Side-chain substitutions in a minibinder against an Actinomycetes ABM domain-containing protein

The starting design was a helical minibinder of 85 residues, modelled against an ABM domain-containing protein from Actinomycetes.

Target sequence: MKVMTEVSAIVEPGQEADLLDGFRRLLAEPRPDGLERTELLRGRDGAWRVQTLWRDQVALDQMRAAPEPPAAPRLFRQVGADPVLEVFRVEASTTDET

Starting design: GFEELLEEILEEIKEYAYDPGESYGAVIERLAEEDPEFTKKMDRLAKIVKEEKIDNKLASLLLANYKRYKKKRAEKGGGSSEENQ

The predicted pose of the binder on its target:
């Protein structure tokens, strides 16, 4: 059963470029084991989200048990934002495991 | 067994977290400080992993966090700050 994490925050307009640059630097780093997809989403009124698809709950648990702080909340805090995390089970999808 | 104990520990960590984004290391430290039964479970996990030579990444990570907490506690328990400021 795949799991999705969503880390979201309101980001000040003057910090949005730094947020995007920080996320691009994270993409250049080796992927954590079990990370299948991650995306930075821009919404309205300063809303931003990082959505990450994990192979299963074990992969997410291993990332959360690592000595380094979770990358997405850290990214938002580095630009002065106050992130919130939500975790979802993927109950249905148009993309099957291939 | 090992797998039941690991699952039980993970469920306690997740239930005790103030924020789902909180690191498990932070939650383990808080649980170990406040709940002696949790430390008994972690000590039992460490014993089983060693005795049965279990190779499980998640258990190793959780145990590393727990060992770090115990080291910090032993260092603080041996002394108090000589001065404030």

The binder sat across the target helix bearing D61, Q62, R64 and A65. Binder helix 1 contributed K14, helix 2 contributed Y24, and helix 4 laid K57, L58 and L61 around target Q62, while its N65 hydrogen-bonded to the backbone of target A65. In the binder loop between helices 1 and 2, P20 and E22 made backbone hydrogen bonds to target R64, and P20 also reached L85 on a target strand.

All structures and effects on binding here were computed, not measured. Each mutant was made from, and compared with, the best design so far, called the template.

1. Y24K replaced a tyrosine that lay against target D61, R64 and A65, hydrogen-bonded to D61 and paired its backbone with that of R64. The substitution was predicted to impair binding severely and was discarded. The mutant could not be placed reliably, suggesting that a positive charge near D61 was no substitute for a rigid aromatic ring.

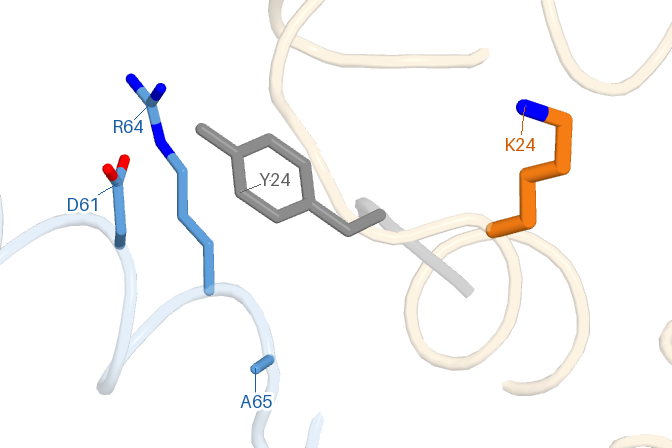
Y24K beside target D61, R64 and A65, with the old side chain gray, the new one orange and target residues blue. In every panel, a dashed line is a polar contact in that particular model; only those that persist from model to model count as bonds in the text.

2. S23W changed a loop serine that only grazed target R64. It was computed to be favorable, and the mutant became the template. W23 lay along the target loop from P67 to P70 and hydrogen-bonded to the backbone of A66 and E68. Binder L62 also met target A65, although binder E22 lost its bond to R64. The broad indole probably suited this loop because proline rings offer good nonpolar surfaces for aromatic stacking.

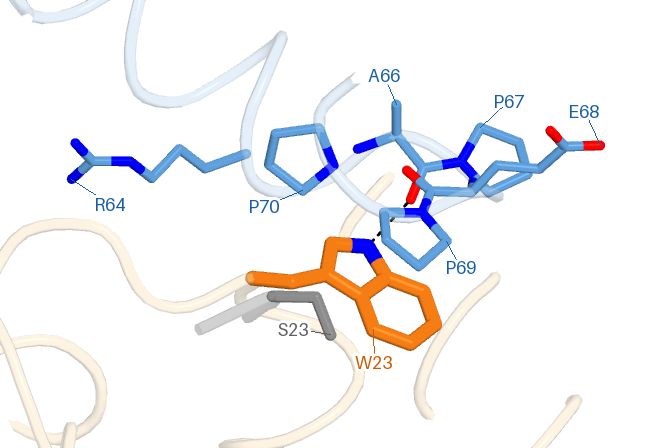
S23W with target R64 and the loop from A66 to P70.

3. K14R+E22Q+D35N altered a lysine salt-bridged to target D61, a glutamate now just brushing target R64, and a loop aspartate without a steady partner. The predicted effect was positive, and all three were carried forward. R14 kept the salt bridge and reached target Q57, while Q22 settled against target R64 and L85. N35 stayed unengaged, and binder L62 left target A65. Arginine's longer reach or a neutral amide beside a leucine may have helped, but neither was tested alone.

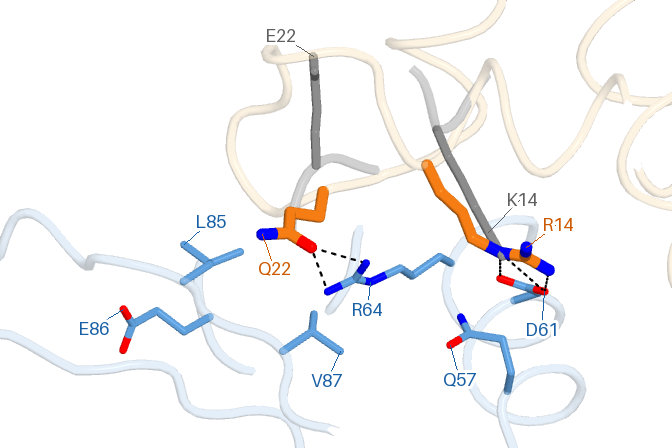
K14R and E22Q with target Q57, D61, R64 and L85.

4. G21M added a side chain to a loop glycine that skimmed target P70, P73, R77 and L85. This was predicted to be very harmful, so the template stayed. Yet M21 nestled among target T5, V7, P73 and L85, and binder D19 and Q22 gained backbone hydrogen bonds to target R64. These contacts did not explain the result.

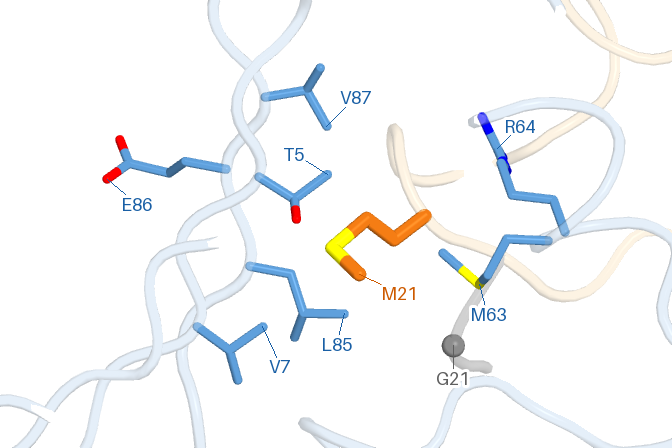
G21M near target T5, V7, R64 and L85, with the old binder laid onto the new pose.

5. L10V+P20T+K57R+L58P changed L10, which rested on target D61; P20, in faint contact with target R77; and K57 and L58, which leaned on target Q62, with L58 also touching D61. The set was computed to be highly unfavorable and was dropped. No dependable binding mode emerged. Proline, lacking a backbone NH, may have disrupted helix 4, though its effect was not isolated.

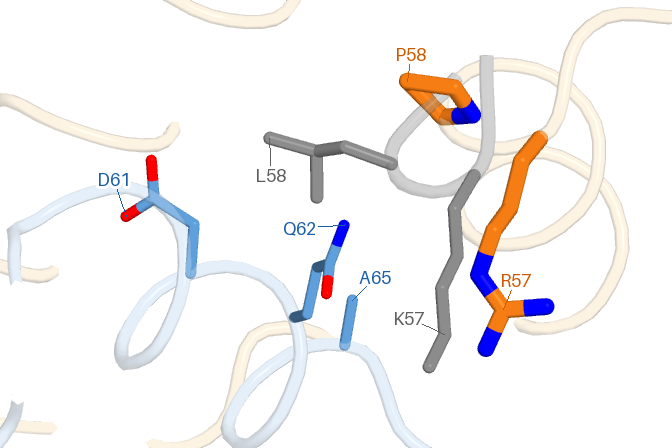
L58P and K57R with target D61, Q62 and A65.

6. Y24Q put an amide in place of the ring that covered target D61, R64 and A65. Its predicted effect was strongly negative, and the tyrosine was retained. The model found no convincing position for the mutant. Glutamine, like lysine, can form hydrogen bonds, so the two results suggested that polarity was insufficient without tyrosine's shape.

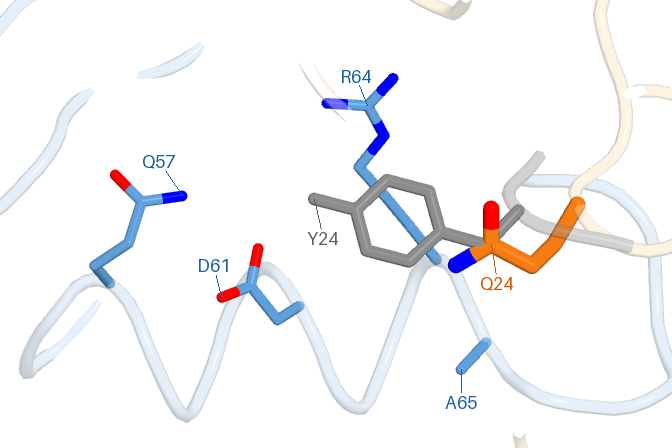
Y24Q with target Q57, D61, R64 and A65.

7. L10S+R14L+Q22F+Y24F replaced three residues that contacted target D61, along with the glutamine against target R64 and L85. Together they were predicted to impair binding greatly, and none was kept. The binder's placement became uncertain. Phenylalanine preserved the ring but lacked the hydroxyl, and leucine could not form a salt bridge, so the loss of D61's polar partners was one plausible cause.

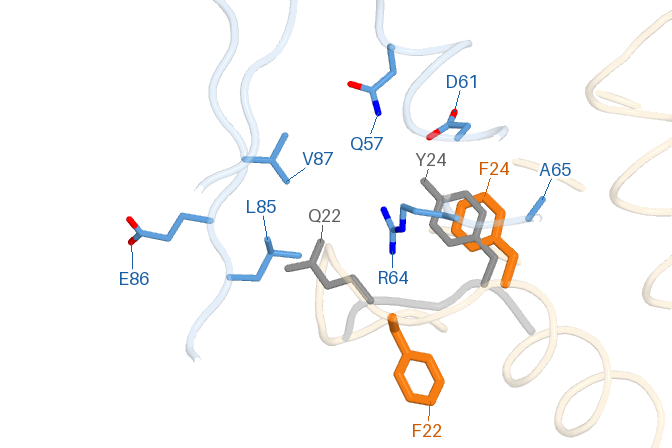
Y24F and Q22F with target D61, R64, A65 and L85.

8. L10D+Y24N+L61N put small polar residues where L10 touched target D61, Y24 spanned target D61, R64 and A65, and binder L61 met target Q62 and A65. The mutant was computed to be very unfavorable and was set aside. It had no well-defined position on the target. Lost nonpolar surface and a new negative charge near D61 could both have contributed.

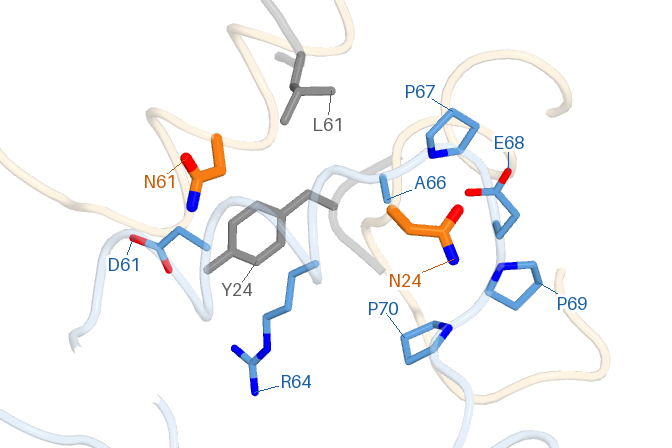
Y24N and L61N with target D61, R64 and the loop from A66 to P70.

9. L10V+R14Y+Q22G+Y24K again changed three neighbors of target D61, and removed the side chain lying against target R64 and L85. The predicted effect was large and negative, leaving the template unchanged. No trustworthy complex was obtained. Y24K had behaved this way alone, so little could be learned about its companions.

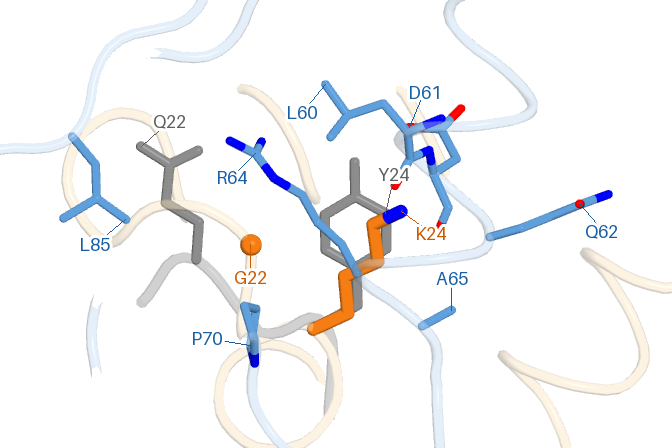
Y24K and Q22G near target D61, R64, A65 and L85, with the mutant laid onto the earlier design's pose.

10. L10I+P20M+Y24S+L58I exchanged two leucines touching target D61, the proline grazing target R77, and the tyrosine on the target helix. This combination was predicted to be severely harmful and was not adopted. The binding mode was left unresolved. Serine was probably too short to put its hydroxyl where tyrosine's had been, although the other substitutions may have mattered too.

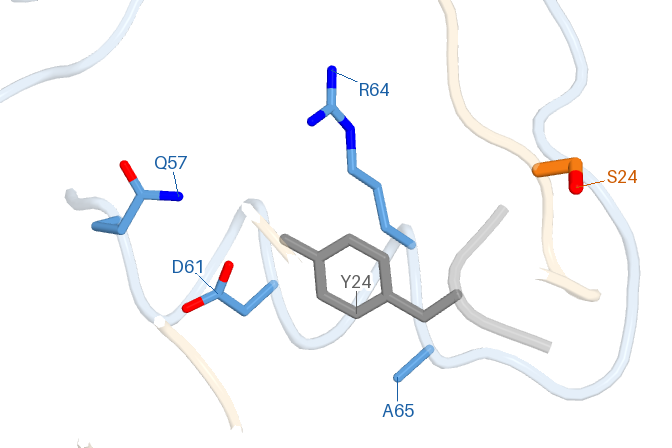
Y24S near target Q57, D61, R64 and A65, with the mutant laid onto the earlier design's pose.

11. R14K+Q22E+W23S+S60A restored the starting residues at positions touching target Q57 and D61, R64 and L85, and the proline-rich loop, respectively, and changed a helix 4 serine with no steady contact. It was computed to be unfavorable, and the template stood. K14 kept the salt bridge, but E22 and S23 made only glancing contacts. Binder P20 gained target P73 and L85, while L10 left D61. Uncovering the target loop likely contributed, given the earlier result for S23W alone.

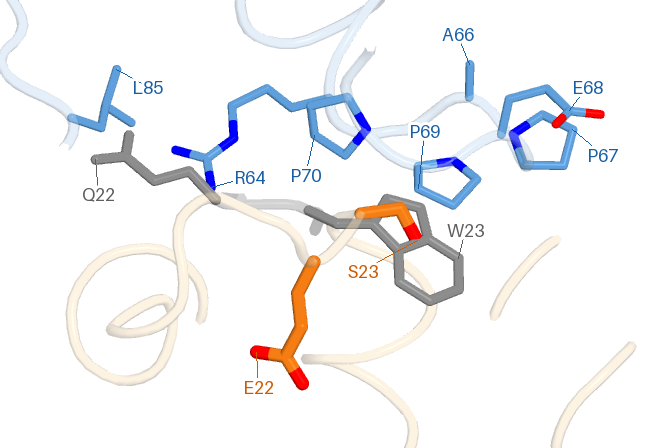
W23S and Q22E with target R64, L85 and the loop from A66 to P70.

12. N56D placed a negative charge just before binder helix 4, at a loop position with no lasting target contact. It was predicted to impair binding sharply and was rejected. D56 had no steady partner either, but binder L10 slipped off target D61, and R14 off target Q57. The effect may have been indirect, as these small changes did not explain its size.

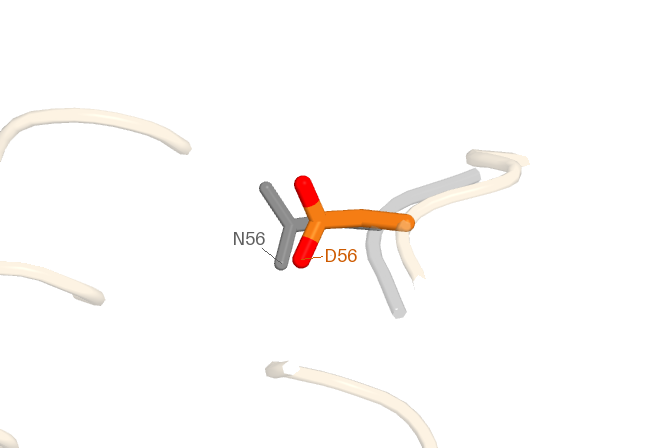
N56D, with no target residue close enough to be drawn.

13. L10Q+G21D+K57E+L61I changed the leucine on target D61, the glycine near target P73 and L85, and two helix 4 residues against target Q62. The predicted effect was strongly negative, and nothing was carried forward. The mutant could not be positioned with confidence. Added negative charge may have been poorly suited to a site containing target D61 and E68, but no single substitution could be blamed.

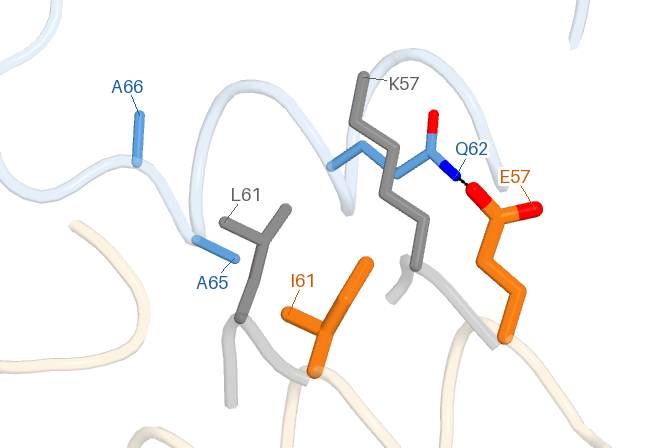
L61I and K57E with target Q62, A65 and A66.

14. G21M+Q22E+G25K+R73K altered the same loop glycine, the glutamine on target R64 and L85, a helix 2 glycine brushing R64, and a helix 4 arginine without a steady partner. The set was predicted to improve binding and gave the new template. M21 again lay among target T5, V7, P73 and L85, and binder D19 and E22 made backbone hydrogen bonds to target R64. Binder P20 met L85, and W23 regained a bond to the backbone of target E68. K25 only brushed R64, and K73 remained unengaged. Since G21M alone had been computed to be very unfavorable, the fit of methionine to this largely nonpolar patch apparently depended on one or more of the accompanying substitutions.

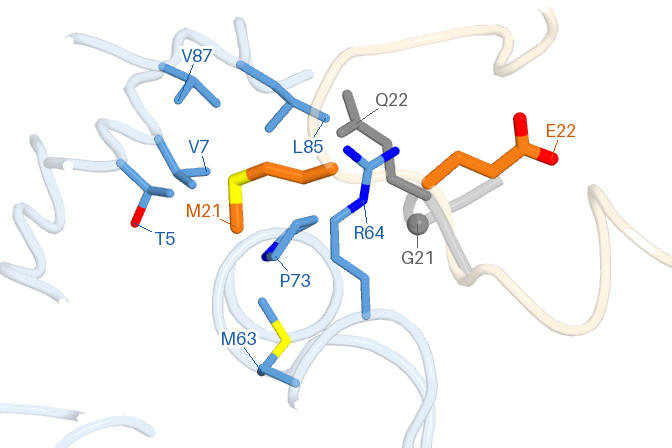
G21M and Q22E near target T5, V7, R64, P73 and L85, with the old binder laid onto the new pose.

15. P20D+W23Y+Y24W+K57A replaced the proline on target L85 and V87, the aromatics on the target loop and helix, and the lysine on target Q62. The mutant was computed to be far less favorable than the template and was discarded. D20 kept its backbone bond to target R64 but lost the strand contacts. Y23 covered only target P69 and P70, without hydrogen bonds to the loop. W24 held its place but lost the bond to target D61, and A57 hardly reached Q62. Neighboring binder contacts also shifted, with M21 trading target T5 for P83 and V84. Aromatic character alone may not have sufficed at positions 23 and 24, though neither change was isolated.

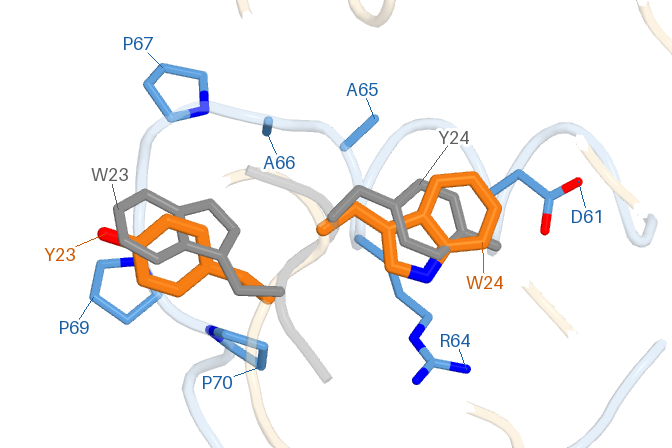
W23Y and Y24W with target D61, R64, A65, P69 and P70.

16. L10A shortened the helix 1 leucine resting on target D61. It was predicted to be harmless but offered no clear gain, so the leucine stayed. A10 scarcely reached D61, and binder M21 lost its contact with target L85. Leucine's contact with a charged residue had probably contributed little.

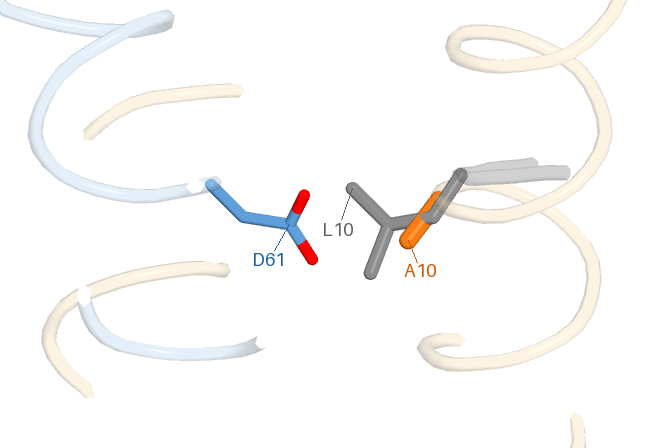
L10A with target D61.

The best design was mutant 14, carrying K14R+G21M+S23W+G25K+D35N+R73K, with position 22 back at its original glutamate. It was predicted to bind far better than the starting design, and its interface was modelled with confidence.

Final design: GFEELLEEILEEIREYAYDPMEWYKAVIERLAEENPEFTKKMDRLAKIVKEEKIDNKLASLLLANYKRYKKKKAEKGGGSSEENQ

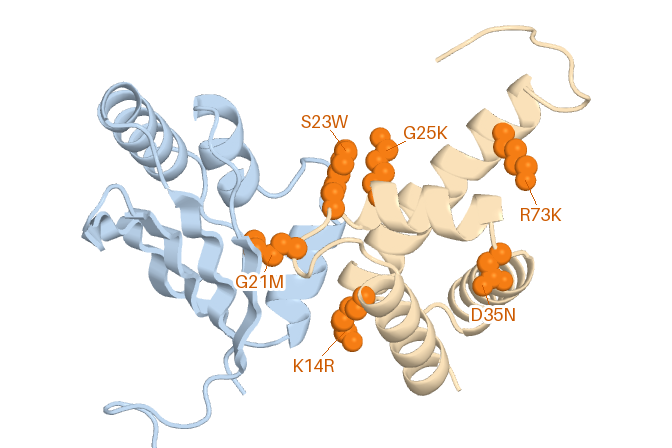
The final complex, with the target pale blue, the binder pale orange and side chains that differ from the start as orange spheres.

For this target, the predictions favored two adjacent aromatic anchors on the binder: tryptophan at 23 along the target's proline-rich loop, and tyrosine at 24 lying on the target helix and hydrogen-bonding to D61. Around them, the favored designs kept a basic residue at 14 for target D61, loop contacts with target R64, and binder K57, L58, L61 and N65 against target Q62 and A65. Methionine at 21 reached the target strands but was favored only in company with E22, K25 and K73, while position 10 tolerated alanine. The predictions argued against replacing Y24 or placing aspartate at 56 and, less certainly because other substitutions came along, against shrinking W23, removing the salt bridge to D61 or putting proline into helix 4.